The target is a rhodanese domain-containing protein from cyanobacteria (Cyanophyceae), and the sequence used here may represent just one domain of it. The binding site is a largely helical surface that combines the N-terminal segment with a later helix and a nearby strand and loop. The binder is a nanobody (VHH) of 113 residues. All structures and binding effects described here are computed predictions, not experimental measurements.

Target sequence: MISDLVAEVHDLKFRLEWGQPAFTIIDVRDRHTYNYNRITGAMQMPLDELVKRAKSALHPERQIYIYGDSDTQAGYAVQLLRAAGFMNATVLRGGIKAWKIVGGATEGVAA

Starting nanobody: QVQLVESGGGLVQPGRSLRLSCAASGYTFDIWTHAWYRQAPGKQRELVASIFGDSNINYADSVKGRFTISRDNGKNTVYLQMNSLKPEDTAVYYCNVGMGMYWGQGTQVTVSS

Predicted starting complex, target first:
Amino acid sequence: MISDLVAEVHDLKFRLEWGQPAFTIIDVRDRHTYNYNRITGAMQMPLDELVKRAKSALHPERQIYIYGDSDTQAGYAVQLLRAAGFMNATVLRGGIKAWKIVGGATEGVAA
Amino acid sequence: QVQLVESGGGLVQPGRSLRLSCAASGYTFDIWTHAWYRQAPGKQRELVASIFGDSNINYADSVKGRFTISRDNGKNTVYLQMNSLKPEDTAVYYCNVGMGMYWGQGTQVTVSS
Repeated sequence: MISDLVAEVHDLKFRLEWGQPAFTIIDVRDRHTYNYNRITGAMQMPLDELVKRAKSALHPERQIYIYGDSDTQAGYAVQLLRAAGFMNATVLRGGIKAWKIVGGATEGVAA
Repeated sequence: QVQLVESGGGLVQPGRSLRLSCAASGYTFDIWTHAWYRQAPGKQRELVASIFGDSNINYADSVKGRFTISRDNGKNTVYLQMNSLKPEDTAVYYCNVGMGMYWGQGTQVTVSS
């Protein structure tokens, strides 16, 4: 379904707040950017290793929300994962920037 | 719902040109890879051209220099300009989004004298 390709940060925040933990958040940005500041609970998987890491860590039926430096980068990652059989991979529109605007929790180290 | 509607196919003589259009609706157009594939009778569907973002464009070797893929984000439309057409370009041409996620119904291109 078309709505399954892109998710809004408000919807994800609602799922987290109501204790619906049957999903995975993937950050495809570089390690330094991820370590500095990330959506709470996000796993870092760089694009060049994304499919390999996802296959080793996740069940194909897993609901996956992906964000990156841009929605274009996240869209590319979703395309790779869906081609590899992860049919519930979804772009998180606006990434961490949109997430922060709606008050979503983040993690990270002081730079 | 996702819709991809191809148009612009037809019967043309060798050496002539056609421009295919793929009108897209029902999804965020600009973040996905768009492509044209073709399938000749008795052959497997093959990639003809793909476009991702502004500068990531790829062509099959058999069409390089003759075909040009482009897109118009304002019209949610992908194009394939096909110049110097040859009989071996005869096929059904399919618009595709998302590296296989959705397909159009196809448009027939026939190059024959």

Residues are numbered sequentially along each chain, with no antibody numbering scheme. In the starting model, CDR1 reaches across the site, from the target's I2 and L5 to its D71–Q79 helix and R93. The binder's T33 hydrogen-bonds to target Q79, while CDR2, CDR3 and the framework residue V2 add packing. Each mutant is made from and compared with the baseline, meaning the best design so far.

We begin with I31→R in CDR1, where the isoleucine rests against target D71 and T72. The mutant underperforms in silico, and the starting design remains the baseline. No reliable binding pose emerges, so the arginine's contacts are unknown. A positive charge near an aspartate looks attractive on paper, but this spot may suit a compact, nonpolar side chain better.

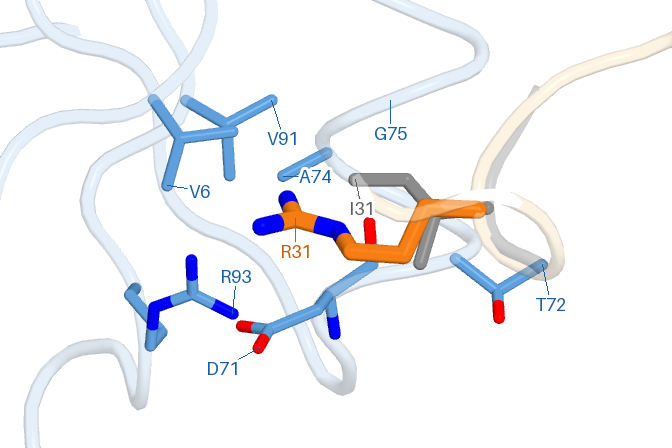
I31→R laid onto the baseline pose, with the old side chain gray, the new one orange, and target residues, including D71, T72 and R93, blue. The close-ups each come from a single predicted structure, whose polar contacts are dashed; the text follows the consensus of the predictions, so the two can differ.

M99→L changes a CDR3 methionine that lies against target Y76 and Q79. The score is about the same, and the change is not kept. Leucine holds on to Q79 but loses Y76, while the binder's M101 picks up target R82. The loss and the gain may offset each other, or neither may matter much.

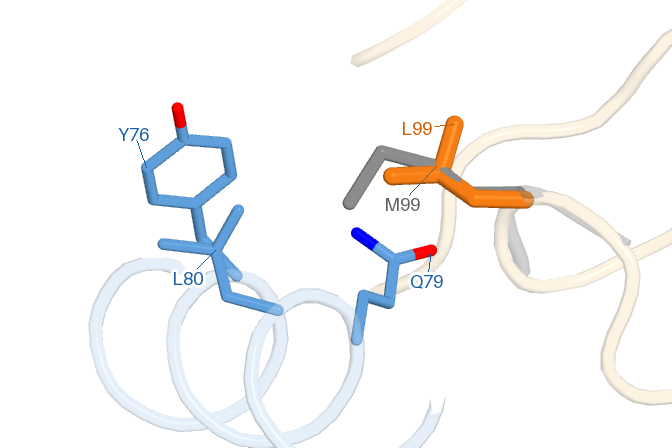
M99→L beside target Y76, Q79 and L80.

With I31→H, an imidazole ring replaces the isoleucine that contacts target D71 and T72. This change is predicted to weaken binding. The mutant cannot be placed on the target with confidence. Histidine and arginine are both more polar than isoleucine and lack its β-branch, so either shape or hydrophobicity could be what is missed.

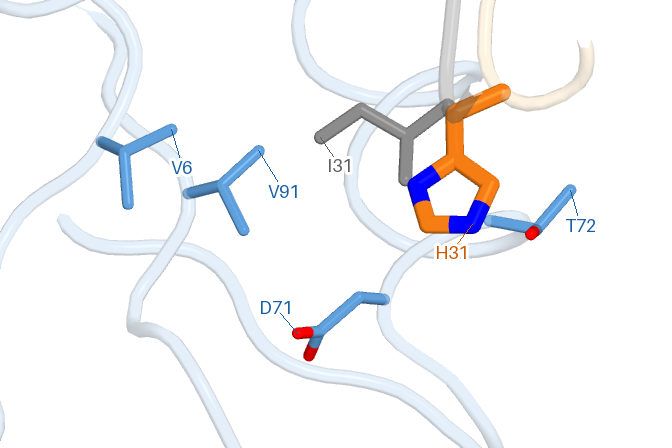
I31→H with target V6, D71, T72 and V91.

G98→S adds a small polar side chain to a CDR3 glycine that only grazes target Q79. The mutant is inferior by the score. Its pose is uncertain, leaving no contacts to explain the result. Glycine can adopt backbone angles that are unfavorable for other residues, and the loop may rely on that freedom.

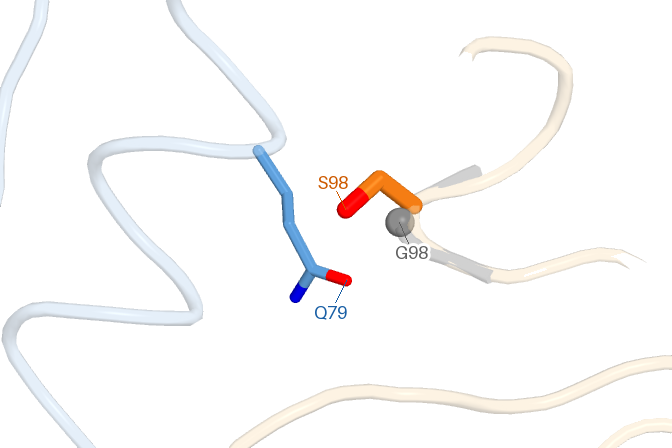
G98→S overlaid on the baseline pose, next to target Q79.

Y102→T exchanges a large CDR3 aromatic, which leans on target L5, for a small β-branched residue. This mutant outperforms the baseline in silico by a wide margin, and T102 is carried forward. The threonine itself only brushes target I2, and the gains appear elsewhere. Binder W32 and V97 now pack against target I2, and binder Y27 reaches target S3, although W32 lets go of target V91. A reasonable inference is that removing the bulky ring lets the target's N-terminal segment settle more closely against the nanobody.

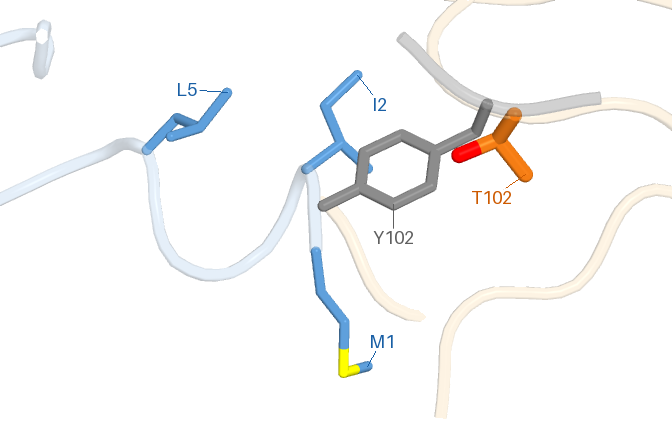
Y102→T near target M1, I2 and L5.

On this new baseline, Y27→K replaces the CDR1 tyrosine that covers target I2 and S3. The result is expected to be a much weaker binder. Lysine puts its positive charge close to target R93, and the hydrogen bond from binder T28 to that arginine disappears. Binder V2 and W32 both lose target I2, though W32 regains target V91. Charge repulsion probably compounds the loss of aromatic packing.

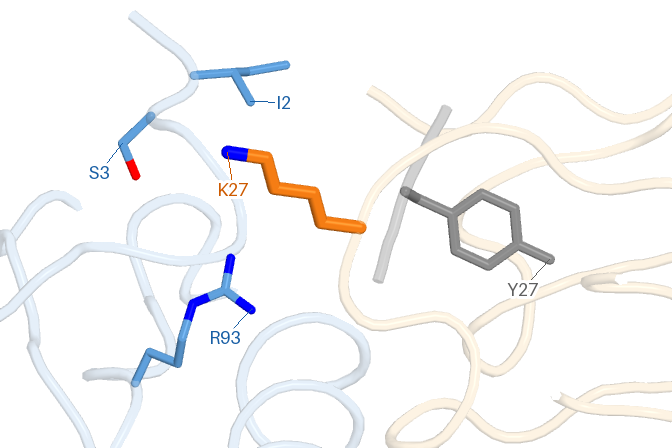
Y27→K with target I2, S3 and R93.

Next door, G26→E puts an acidic side chain on a glycine that makes only glancing contact with target S3. By the score, the mutant is inferior. Glutamate finds no stable partner, while binder V2 and W32 lose target I2 and binder Y27 loses target S3. Losses spread over other residues suggest a shift in how CDR1 sits.

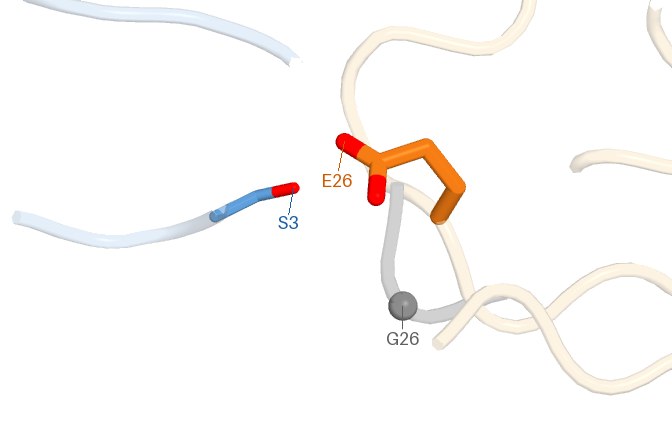
G26→E beside target S3.

V97→L lengthens a CDR3 side chain that packs against target I2. The change is predicted to weaken binding greatly. Despite its longer reach, leucine makes no lasting contact with the target. Binder W32 and M101 also lose I2, and binder Y27 comes away from target S3. Hydrophobicity alone seems insufficient here: valine's short, branched shape may help organize the surface that receives I2.

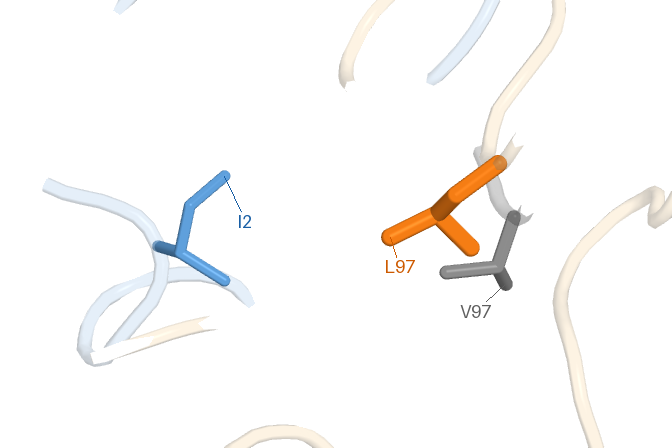
V97→L next to target I2.

G98→L places a sizable hydrophobic group at the CDR3 glycine, which now lightly touches target I2 and Q79. In silico, the mutant underperforms badly. Leucine does pack against target I2, L5 and Q79, and binder W32 gains target V91, while binder Y27 loses target S3. These contacts do not explain so large a drop. Together with the serine result, it suggests that the loop needs glycine's flexibility or small size.

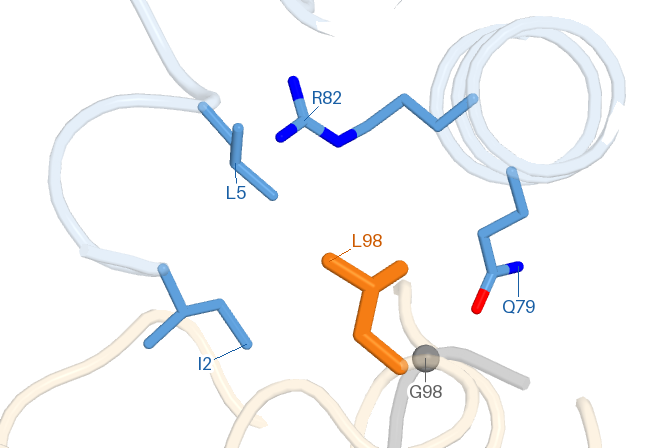
G98→L among target I2, L5, Q79 and R82.

W32→M swaps a ring system for a flexible chain in CDR1, where the tryptophan spans target I2, L5, G75, V78 and Q79. The mutant is far inferior by the score. No dependable pose is found. Methionine is hydrophobic, but it probably cannot replace the broad, rigid indole that bridges the target's N-terminal segment and its later helix.

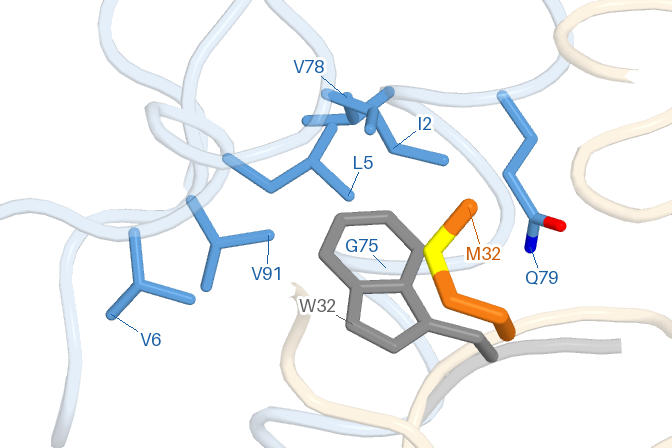
W32→M with target residues including I2, L5, G75, V78 and Q79.

W32→I tries a branched aliphatic residue in place of the same tryptophan and its contacts with both target segments. A much weaker binder is expected. Isoleucine keeps target I2, L5 and Q79 but misses G75 and V78. Binder I31 gains a backbone hydrogen bond to Q79 and binder M99 reaches target Y76, whereas binder Y27 and T28 lose target S3 and R93, respectively. The smaller side chain seems unable to fill the space against the helix.

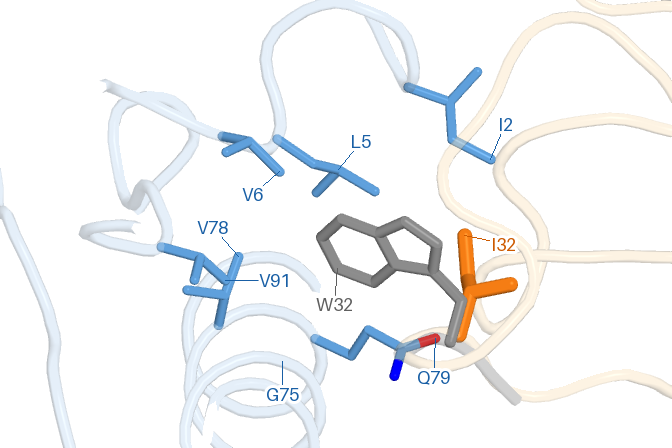
W32→I facing target I2, L5, G75, V78 and Q79.

G26→A adds just a methyl group to the CDR1 glycine that skims target S3. The mutant underperforms in silico. Alanine has no persistent target contact, binder Y27 loses target I2 and S3, and binder T28 no longer hydrogen-bonds to target R93. Since alanine and glutamate both disturb Y27, the likely issue is the loop conformation that glycine permits.

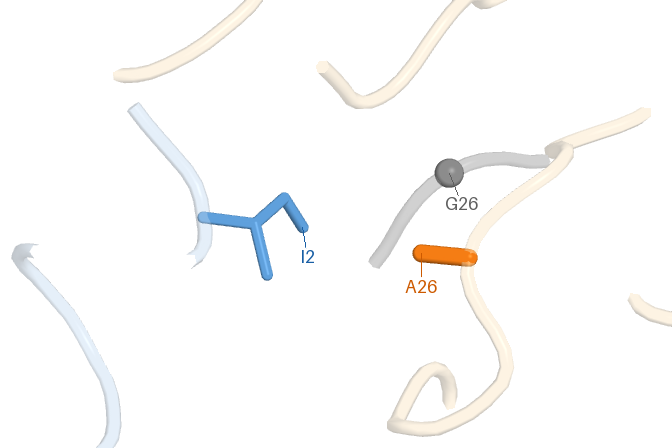
G26→A near target I2.

W32→F puts a smaller aromatic ring where the tryptophan meets target I2, L5, G75, V78 and Q79. Binding is predicted to weaken sharply. The placement of this mutant is too uncertain for its contacts to be read, but aromatic character alone appears not to be enough.

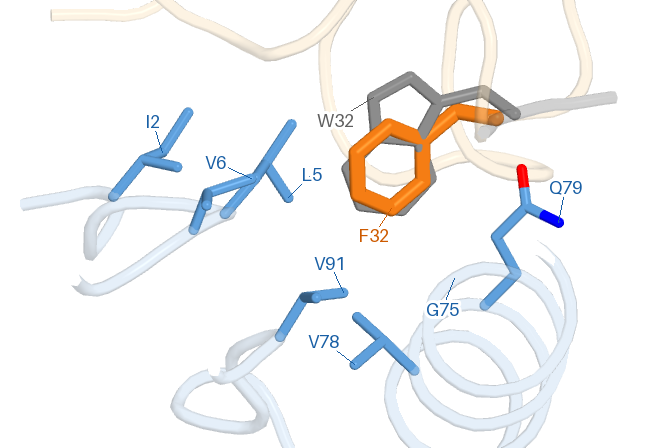
W32→F with target residues including L5, G75, V78, Q79 and V91.

M99→L returns, this time on the baseline carrying T102, in which the methionine packs against target Q79. The mutant performs about equally in silico, so methionine stays. Leucine makes the same contact. The similar result in both backgrounds suggests that this position accepts either of these medium-sized hydrophobic side chains.

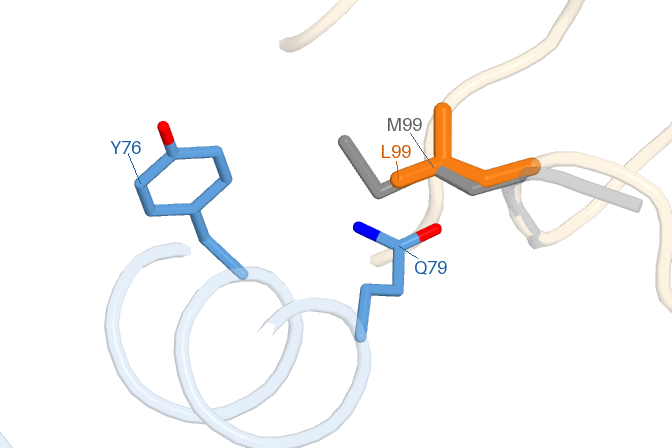
M99→L alongside target Y76 and Q79.

T28→Y enlarges a CDR1 threonine that hydrogen-bonds to target R93. The change is predicted to strengthen binding greatly, and the baseline becomes Y102→T + T28→Y. Tyrosine gives up the old hydrogen bond but packs against target V6, D71 and R93 and forms a new one to D71. Binder W32 also recovers target V91. The phenol probably suits this mixed patch because its ring can lie against valine and arginine while its hydroxyl reaches the aspartate.

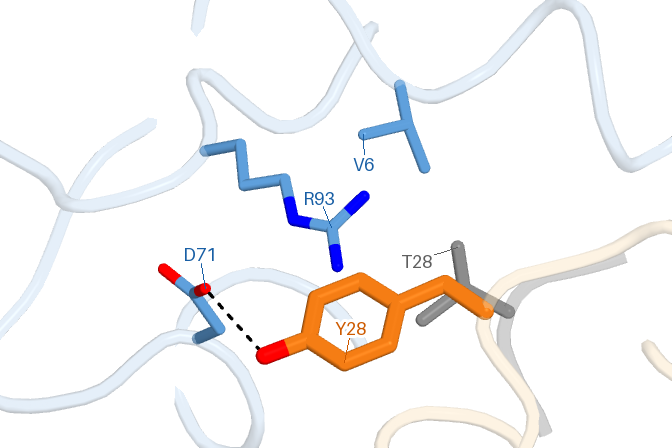
T28→Y with target V6, D71 and R93.

W32→E introduces a carboxylate at the tryptophan, which now contacts target I2, L5, G75, V78, Q79 and V91. The mutant is expected to be a far weaker binder. It yields no trustworthy pose. Glutamate would give up the indole's surface and bring a charge into mostly nonpolar surroundings, and both effects are likely to be costly.

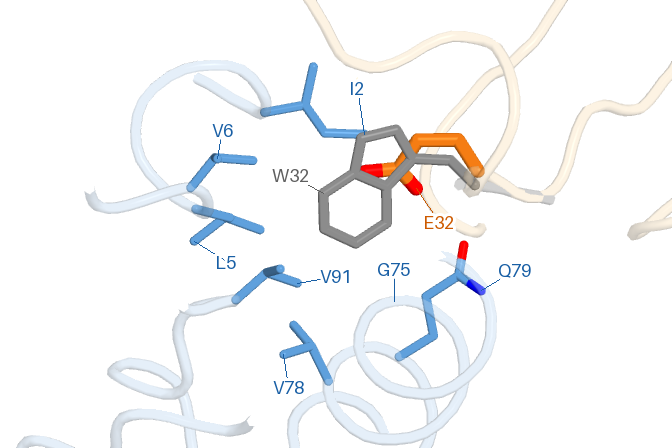
W32→E superimposed on the baseline pose, among target I2, L5, V78, Q79 and V91.

Y28→F removes only the hydroxyl from the binder tyrosine that lies against target V6, D71 and R93 and hydrogen-bonds to D71. By the score, this mutant is far inferior. Phenylalanine retains V6 and R93 but loses D71 altogether. Binder W32 also loses target V91, while binder M99 gains target Y76. The comparison isolates the hydroxyl and suggests that its bond to D71 accounts for much of tyrosine's advantage.

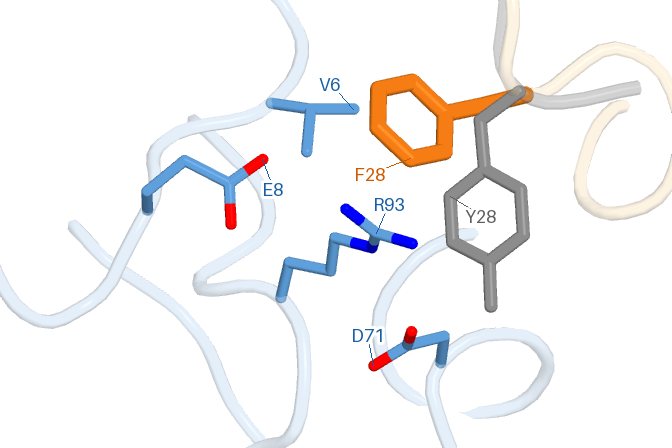
Y28→F near target V6, E8, D71 and R93.

W32→F is now made on the baseline carrying Y28, where the indole touches target I2, L5, G75, V78, Q79 and V91. The mutant underperforms heavily in silico. This time there is a pose to inspect: phenylalanine contacts target L5, V6, G75, Q79 and V91, but not I2 or V78. Binder V2 loses target M1, and binder Y27 loses target I2 and S3. The smaller ring apparently cannot span the whole patch, which may loosen the hold on the target's N-terminus.

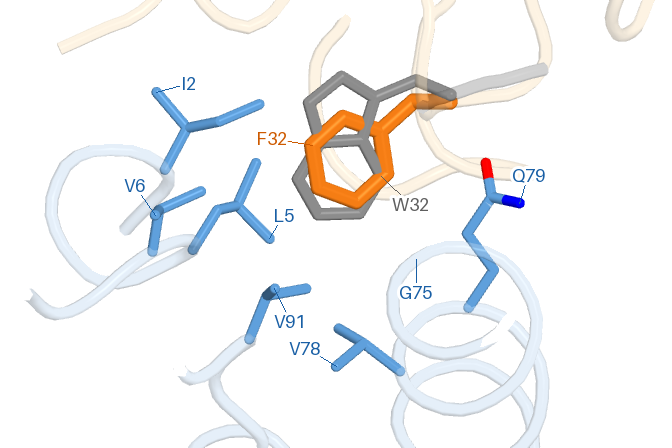
W32→F amid target I2, L5, V6, G75, V78, Q79 and V91.

F52→H puts a polar ring in CDR2, where phenylalanine rests on target T72 and Y76. The mutant is superior by the score and becomes the baseline. Histidine preserves that packing and adds a hydrogen bond to the backbone of T72, while binder M99 gains target Y76. Imidazole probably helps because it still offers a flat face while also engaging a polar group of the helix.

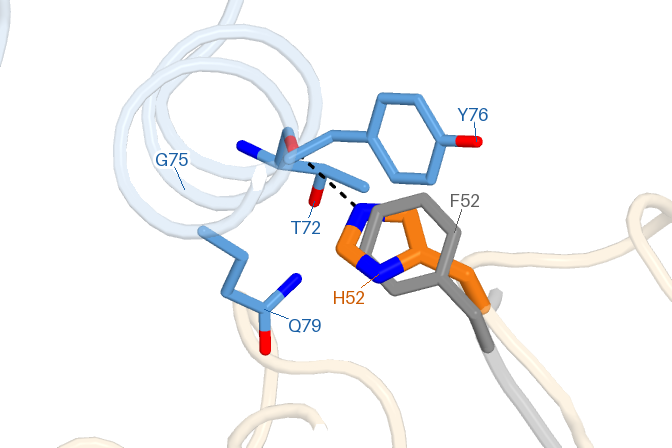
F52→H beside target T72, G75, Y76 and Q79.

The best design overall is Y102→T + T28→Y + F52→H. It is far superior to the starting nanobody by the score, and its interface is predicted with confidence.

Final nanobody: QVQLVESGGGLVQPGRSLRLSCAASGYYFDIWTHAWYRQAPGKQRELVASIHGDSNINYADSVKGRFTISRDNGKNTVYLQMNSLKPEDTAVYYCNVGMGMTWGQGTQVTVSS

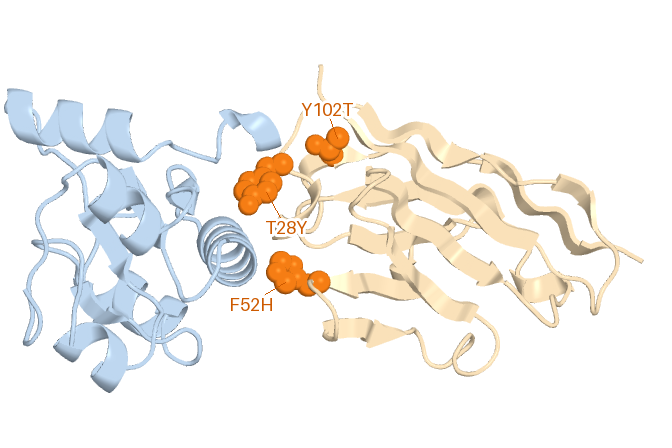
The whole final complex, with the target pale blue, the binder pale orange, and the changed binder side chains Y28, H52 and T102 as orange spheres.

The predictions favor an interface carried mainly by CDR1. At its center they call for tryptophan at binder position 32, broad enough to join target I2 and L5 with G75, V78, Q79 and V91. Around it they prefer rings that both pack and hydrogen-bond: tyrosine at 28 for target V6, D71 and R93, and histidine at 52 for target T72 and Y76. The binder's nonpolar I31 lies against the start of the helix, and its T33 hydrogen-bonds to target Q79, although no mutant tests T33.

At the target's N-terminus, the predictions favor a close fit around I2, supplied by the binder's aromatic Y27 and compact V97 together with its V2 and M101. A small threonine is preferred to tyrosine at binder position 102, and either methionine or leucine serves at 99. The binder changes they disfavor are smaller or charged replacements for W32, loss of the Y28 hydroxyl, a positive charge at 27 near target R93, arginine or histidine at 31, leucine at 97, and side chains added to G26 or G98.